The starting design is a 91-residue minibinder that lays its strands and loops against the helices of its target, a His/Gly/Thr/Pro-type tRNA ligase C-terminal domain-containing protein from Actinomycetes. All structures and binding outcomes here are computed predictions, not measurements.

Target sequence: MSIGLTRIFAKLLAEGLLEARAKCPSDVLVVIPRADRRNEAETTAARLRGRGMNVELYHQADKVAKQVRYASRKGIPFVWFPPFEEGAAHEVKNLATGEQTASDPTTWIPAPR

Starting design: MYAYLIDLQSGIIIEREVDSSLSEEELKKELVRIGREALKEIGITNGEPTLYEVDEDDPGDPLVPYWLAAYDKNAKYPEYNIDHDFDIILN

Predicted structure:
Amino acid sequence: MSIGLTRIFAKLLAEGLLEARAKCPSDVLVVIPRADRRNEAETTAARLRGRGMNVELYHQADKVAKQVRYASRKGIPFVWFPPFEEGAAHEVKNLATGEQTASDPTTWIPAPR
Amino acid sequence: MYAYLIDLQSGIIIEREVDSSLSEEELKKELVRIGREALKEIGITNGEPTLYEVDEDDPGDPLVPYWLAAYDKNAKYPEYNIDHDFDIILN
Repeated sequence: MSIGLTRIFAKLLAEGLLEARAKCPSDVLVVIPRADRRNEAETTAARLRGRGMNVELYHQADKVAKQVRYASRKGIPFVWFPPFEEGAAHEVKNLATGEQTASDPTTWIPAPR
Repeated sequence: MYAYLIDLQSGIIIEREVDSSLSEEELKKELVRIGREALKEIGITNGEPTLYEVDEDDPGDPLVPYWLAAYDKNAKYPEYNIDHDFDIILN
């Protein structure tokens, strides 16, 4: 059985996926966990952009895991979680460290990677 | 065949041999089992893995048929508490 070409291709593909993510210019991905939270997510993204950050807003409400995976694949270093429901806190996740903390979109400063 | 679990946070690639004669349902169960072992290998013990198929609306590489996310199911908002994720390619 030849394992060389097929396994080498799969490893090269996996390594290529990892290398591509390092080139994304966005600083923060803002997620949309449900359609009824879209306006809050839009407001959050606008606030962060107004503070000079390169912010991507996810294009639709979807499973949050899918959105975090998108950020991971693109090499976006931070994921912003707008309030899951009215009155809840904003949270931000540093994808390099896995640390996730409550944060204020008017004052938060991205930590160095 | 081989499953390559690509840790999107660390860049580690975990390689496991998989029986190529498995049915689709058996394969999915095997990938969850392998994913759980991979999580333990990198020190993630609190997350529960869920396997996802990449569908037509999923922005991803067409050669990545599955991905896996580990959730902290006990968090106040589990949807916001994804401890880890892998892309999975088969070859």

The binder's Tyr80 packs among target Pro33, Val64, Phe81 and Phe84, with binder Tyr77, Glu79 and Ile82 extending the patch. Binder Trp67 rests on target Ala65, Lys66 and Arg69. Elsewhere, acids meet bases: binder Glu15 pairs with target Arg7 and Lys11, and binder Asp87 with target Arg69 and Arg73. Each mutant is made from, and compared with, the best design so far, called the parent.

## Mutant 1: E79R

For E79R, predicted binding deteriorates relative to the parent. The loop residue Glu79 lies against target Phe84, but the mutant cannot be placed reliably on the target. The edit reverses a charge, though there is no salt bridge here to break.

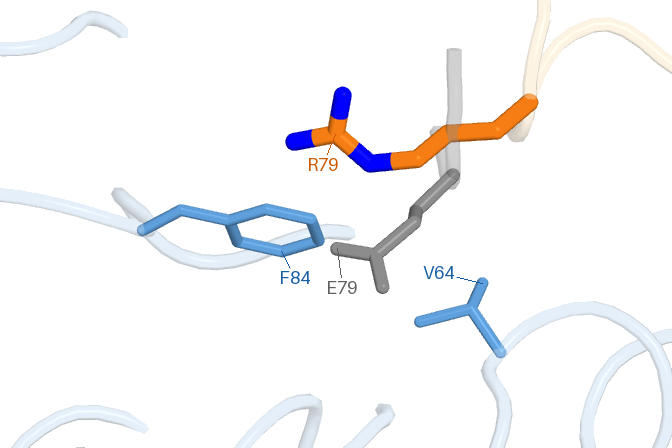
E79R beside target Val64 and Phe84, with the old side chain gray, the new one orange and target residues blue. Only one of the repeated predictions is pictured each time, with dashes for its possible hydrogen bonds; the description keeps to bonds found in a majority of the models.

## Mutant 2: E15K+E79Y

The computation for E15K+E79Y gives weaker binding. No dependable arrangement of the complex emerges. Lysine may be repelled by target Arg7 and Lys11, the partners of Glu15, but the side chain facing target Phe84 changes too, so neither edit can be blamed alone.

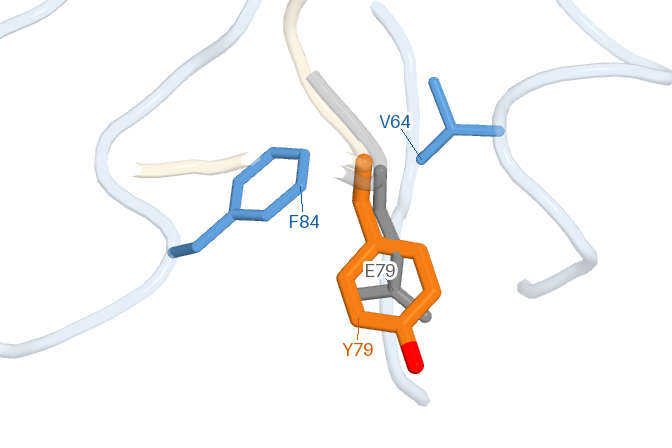
E79Y beside target Val64 and Phe84.

## Mutant 3: I13Q+A69K

With I13Q+A69K, the modelled association seems to deteriorate sharply. In the parent, Ile13 covers target Ala14 and Leu18, while Ala69 just grazes target Ala65. Both edits bring polar groups toward nonpolar surface, a plausible cost, although the mutant's placement is too uncertain to confirm it.

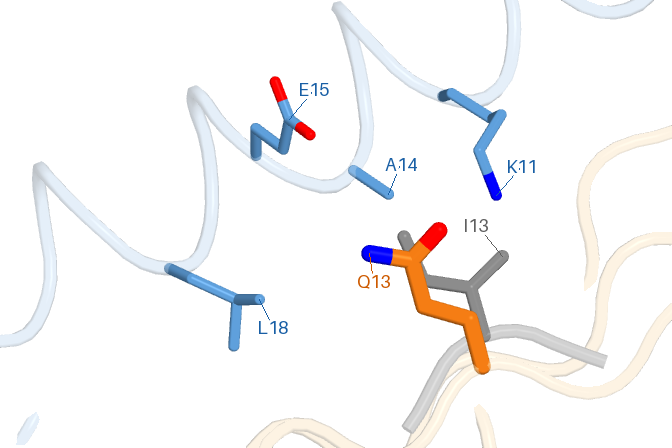
I13Q with target Lys11, Ala14, Glu15 and Leu18.

## Mutant 4: E15Q+D87P

Predicted binding after E15Q+D87P is far worse than the parent's. The edits remove the charges that pair with target Arg7, Lys11, Arg69 and Arg73, and the model finds no convincing fit. Proline, which lacks a backbone NH, may also disturb its strand; these effects cannot be separated.

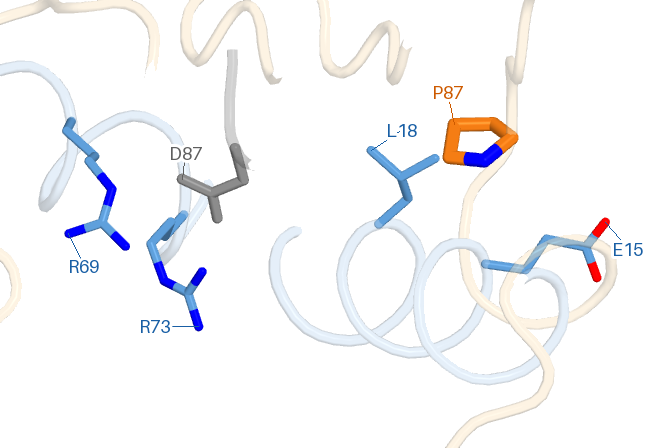
D87P, laid onto the parent's pose, with target residues including Arg69 and Arg73.

## Mutant 5: E79L

Against the target, E79L is predicted to perform far worse than the parent. Leucine might seem a natural partner for target Phe84, yet the binding mode becomes uncertain. Since arginine also loses here, glutamate may contribute through its charge or its effect on the loop; its one packing contact does not explain the preference.

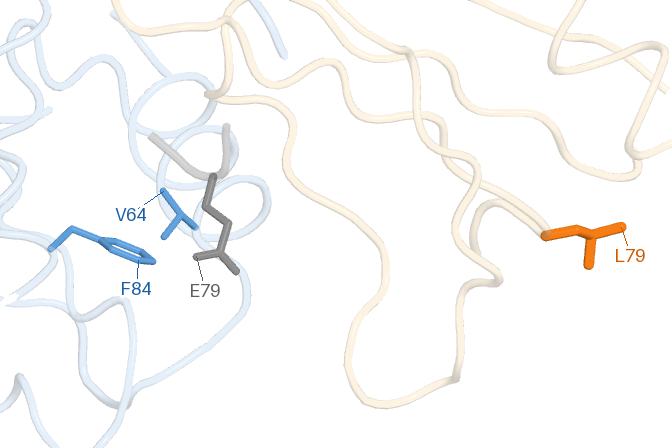
E79L, laid onto the parent's pose, with target Val64 and Phe84.

## Mutant 6: V54L+A69L

In V54L+A69L, the binder's predicted hold is much weaker. The parent's Val54 and Ala69 only brush target Arg69 and Ala65, respectively, and the mutant has no well-defined placement. Both mutants that enlarge binder Ala69 fare badly, suggesting limited room, but each carries a second edit.

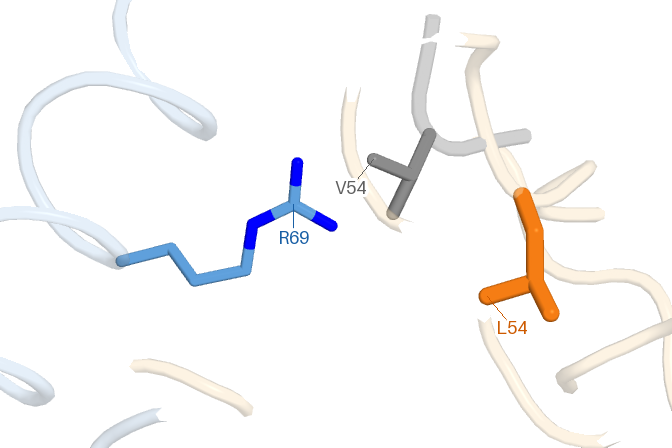
V54L beside target Arg69.

## Mutant 7: L8T

For L8T, predicted binding improves on the parent. Threonine keeps this loop position's backbone hydrogen bond to target Arg21 while giving up leucine's packing on target Ser72 and Arg73. Elsewhere, binder Tyr4 gains contact with target Arg7, and binder Ile13 and Asp58 lose some packing. A small polar residue may suit these polar surroundings, though the contacts give no clear reason for the gain. L8T is carried forward.

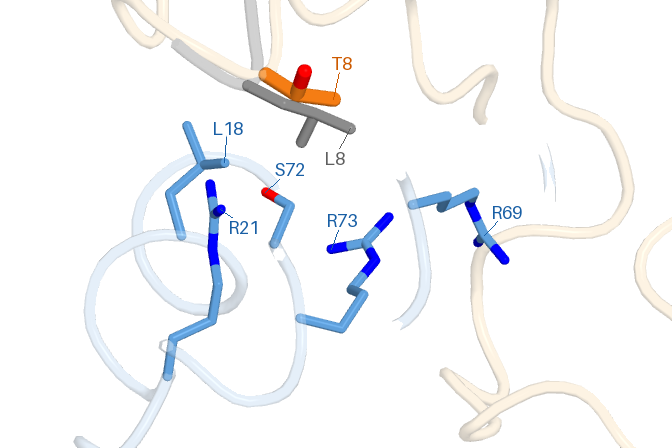
L8T with target residues including Arg21, Ser72 and Arg73.

## Mutant 8: Y77Q

Much weaker binding is computed for Y77Q. The parent's Tyr77 lies against target Phe84, Glu85 and Ala88 and hydrogen-bonds to that glutamate, whereas the mutant has no trustworthy orientation. Glutamine can still form hydrogen bonds, but apparently cannot stand in for tyrosine in this parent.

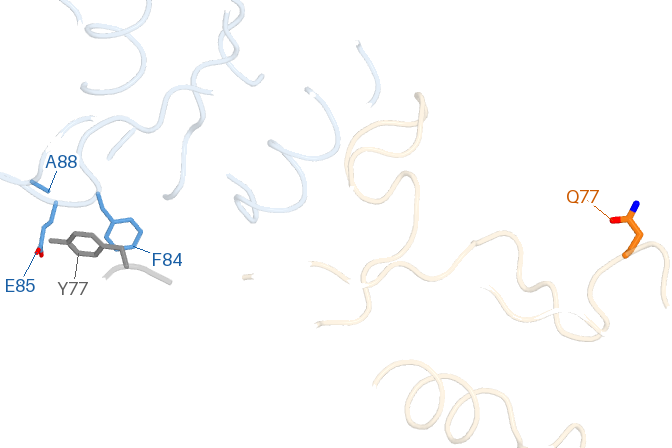
Y77Q, laid onto the parent's pose, with target Phe84, Glu85 and Ala88.

## Mutant 9: W67V+N91H

With W67V+N91H, the modelled association appears to weaken. Binder Trp67 spans target Ala65, Lys66 and Arg69, of which valine reaches only the last. His91 loses asparagine's contact with target Thr6, and a salt bridge from binder Asp57 to target Lys66 disappears. Losing the broad indole ring probably matters, though its share is not isolated.

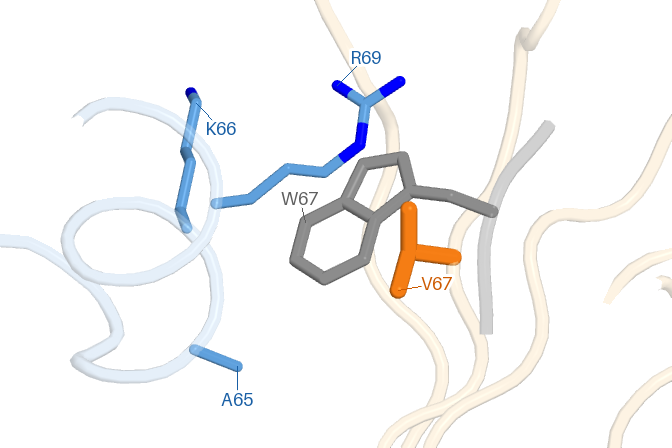
W67V with target Ala65, Lys66 and Arg69.

## Mutant 10: E15L

After E15L, binding is expected to be far worse than the parent's. The salt bridge to target Arg7 vanishes, and leucine finds no lasting partner. The binder shifts, and its Tyr2, Tyr4 and Ile13 each lose a contact. The acid appears to hold this edge in register, consistent with the losses in both double mutants that replace it.

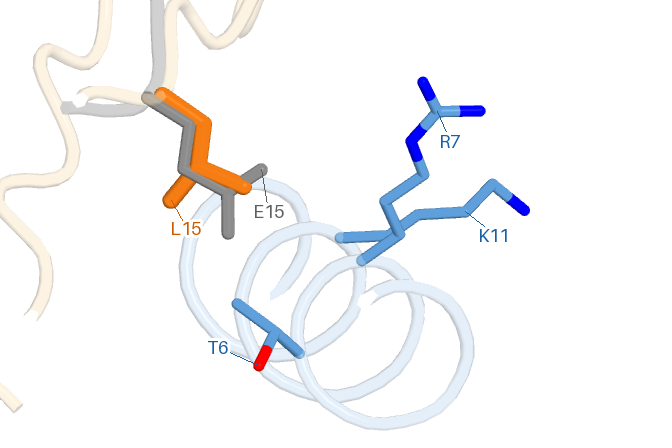
E15L with target Thr6, Arg7 and Lys11.

## Mutant 11: D85I

Against the target, D85I performs far better than the parent in the prediction. Asp85 has no stable target contact, whereas isoleucine packs against target Val68 and Arg69. Its branched side chain suits a strand and probably buries both the valine and the arginine's hydrocarbon stem. Binder Gln9 also gains contact with target Leu95, while binder Pro59 leaves target Tyr70. D85I joins L8T in the parent.

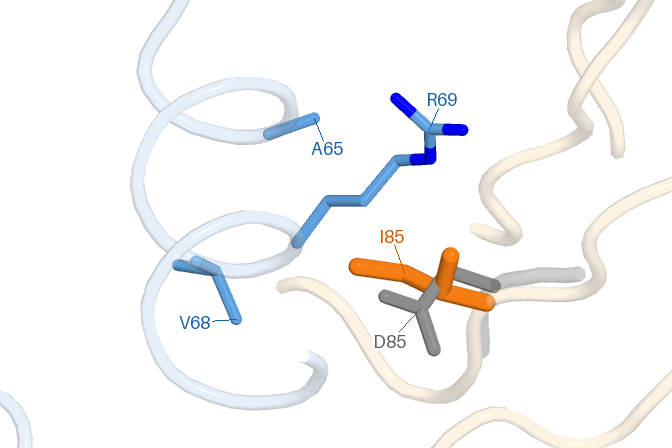
D85I with target Ala65, Val68 and Arg69.

## Mutant 12: T8L+Y77N

In T8L+Y77N, the predicted hold on the target is essentially unchanged. Restoring Leu8 trades a hydrogen bond to target Ser72 for packing there and a backbone bond to target Arg21. Asn77 retains only the contact with target Phe84. The ring at binder position 77 is thus dispensable in this setting, perhaps because Ile85 now supports the interface or because asparagine fits where glutamine does not. Neither edit is kept.

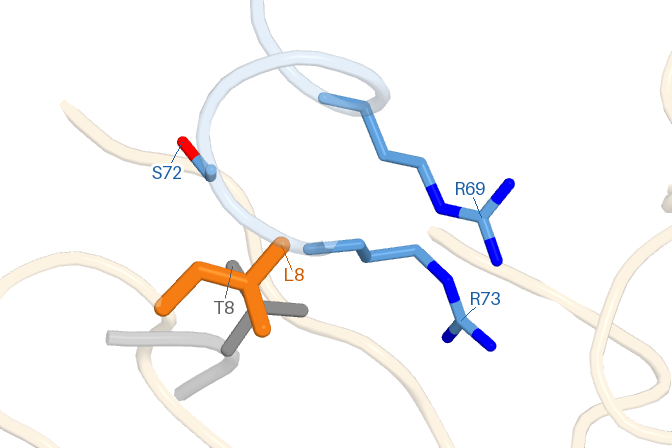
T8L with target Arg69, Ser72 and Arg73.

## Mutant 13: I82D+I85V

For I82D+I85V, predicted binding falls below the parent's. Asp82 still touches target Ala65 but loses the backbone hydrogen bond to target Lys93. Val85, one carbon smaller than isoleucine, no longer holds target Val68 and Arg69. Either a charge beside nonpolar surface or the shorter reach could account for the loss.

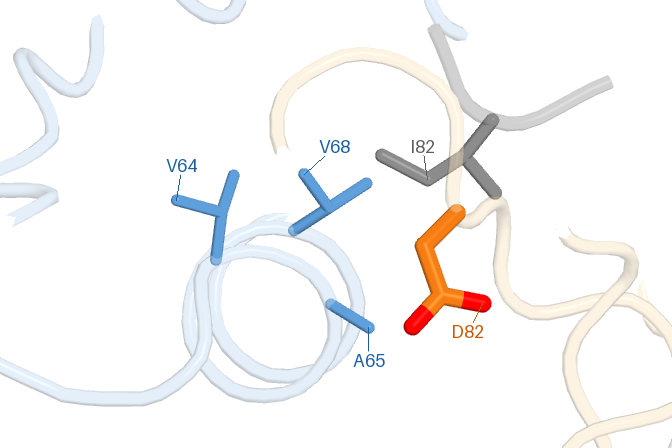
I82D with target Val64, Ala65 and Val68.

## Mutant 14: H84A+N91Q

The computation for H84A+N91Q gives tighter binding. Neither histidine nor alanine at binder position 84 makes a persistent target contact, and Gln91 touches target Thr6 without asparagine's hydrogen bond. Binder Thr8 regains its backbone bond to target Arg21, while binder Gln9 releases target Leu95. These contacts do not explain the gain. Both edits are carried forward.

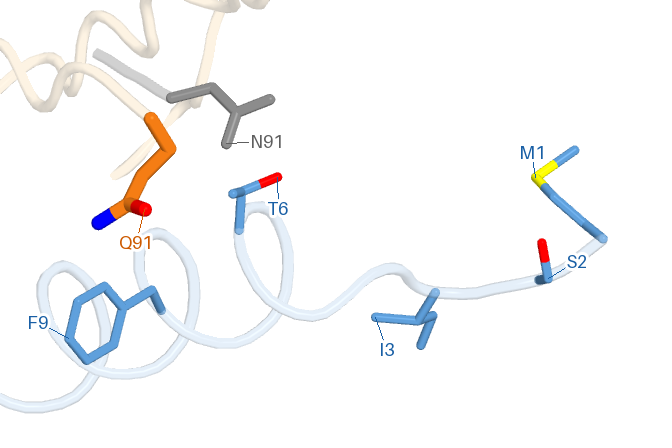
N91Q with target residues including Ile3, Thr6 and Phe9.

## Mutant 15: Q9F

With Q9F, the modelled association seems to hold steady. Phenylalanine preserves the backbone bond to target Arg21 and adds packing against target Val68, Ser72, Lys93 and Leu95. A wider footprint evidently need not improve predicted binding, and the parent stays.

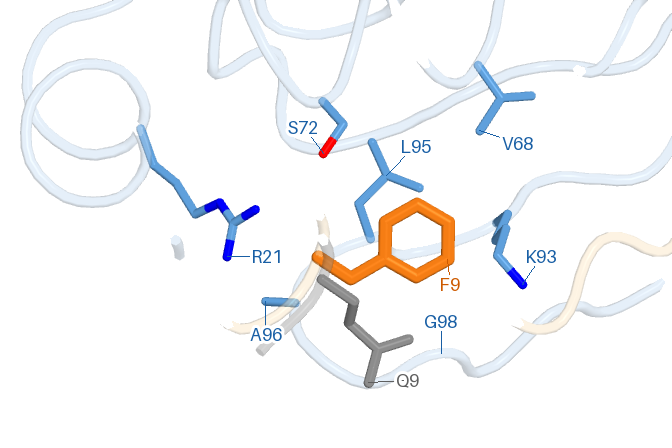
Q9F with target residues including Arg21, Val68, Ser72, Lys93 and Leu95.

## Mutant 16: Y4F

Predicted binding after Y4F is on par with the parent's. The ring still covers target Thr6, Arg7 and Ala10, and now also reaches target Ile3. The hydroxyl therefore seems to contribute little. The parent keeps Tyr4.

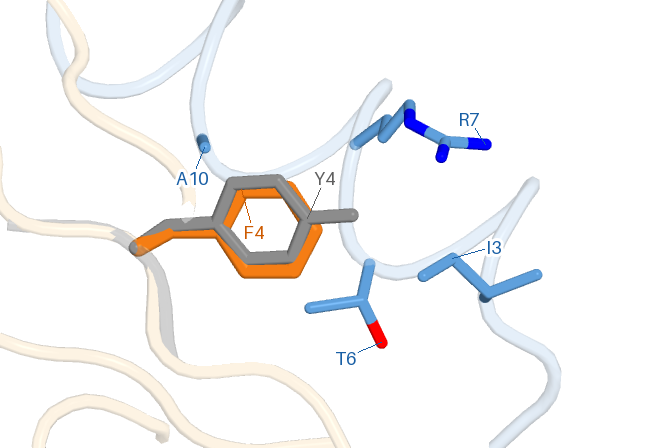
Y4F with target Ile3, Thr6, Arg7 and Ala10.

## Mutant 17: V64S+Q91R

Against the target, V64S+Q91R is predicted to perform about as well as the parent. Binder Val64 only skims target Leu13, Arg69 and Arg73, and serine makes no lasting contact. Arg91 exchanges packing on target Thr6 for a glancing contact with target Phe9. Both positions appear peripheral, and neither edit is kept.

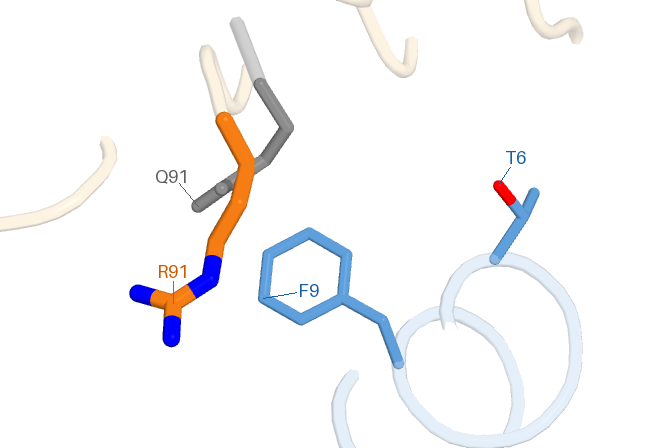
Q91R with target Thr6 and Phe9.

## What the target wants

The best design is L8T+H84A+D85I+N91Q, predicted to bind far better than the starting design, with a confidently modelled interface.

Final design: MYAYLIDTQSGIIIEREVDSSLSEEELKKELVRIGREALKEIGITNGEPTLYEVDEDDPGDPLVPYWLAAYDKNAKYPEYNIDAIFDIILQ

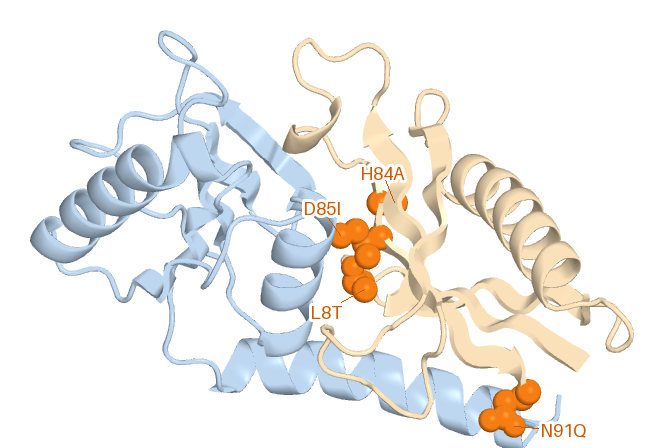
The final complex, with the target pale blue, the binder pale orange and side chains that differ from the start as orange spheres.

The predictions favor nonpolar cover for the target helix running through Val64, Ala65, Val68 and Arg69. Isoleucine at binder position 85 is the clearest gain, while support for binder Trp67 and Ile82 comes from double mutants. Binder Tyr80 packs extensively beside them, although no edit tests it.

They also favor acids around this patch: binder Glu15 against target Arg7, probably binder Asp87 against target Arg69 and Arg73, and binder Glu79 for less evident reasons. Threonine is preferred at binder position 8, and either tyrosine or phenylalanine serves at 4. Tyrosine is the safer choice at 77, though asparagine is tolerated in one combination. Binder Ala84 and Gln91 are supported only as a pair.

The predictions argue against removing those acids or placing glutamine at binder position 77 and, less directly, against polar residues at 13 and 82, added bulk at 69, and smaller side chains at 67 and 85.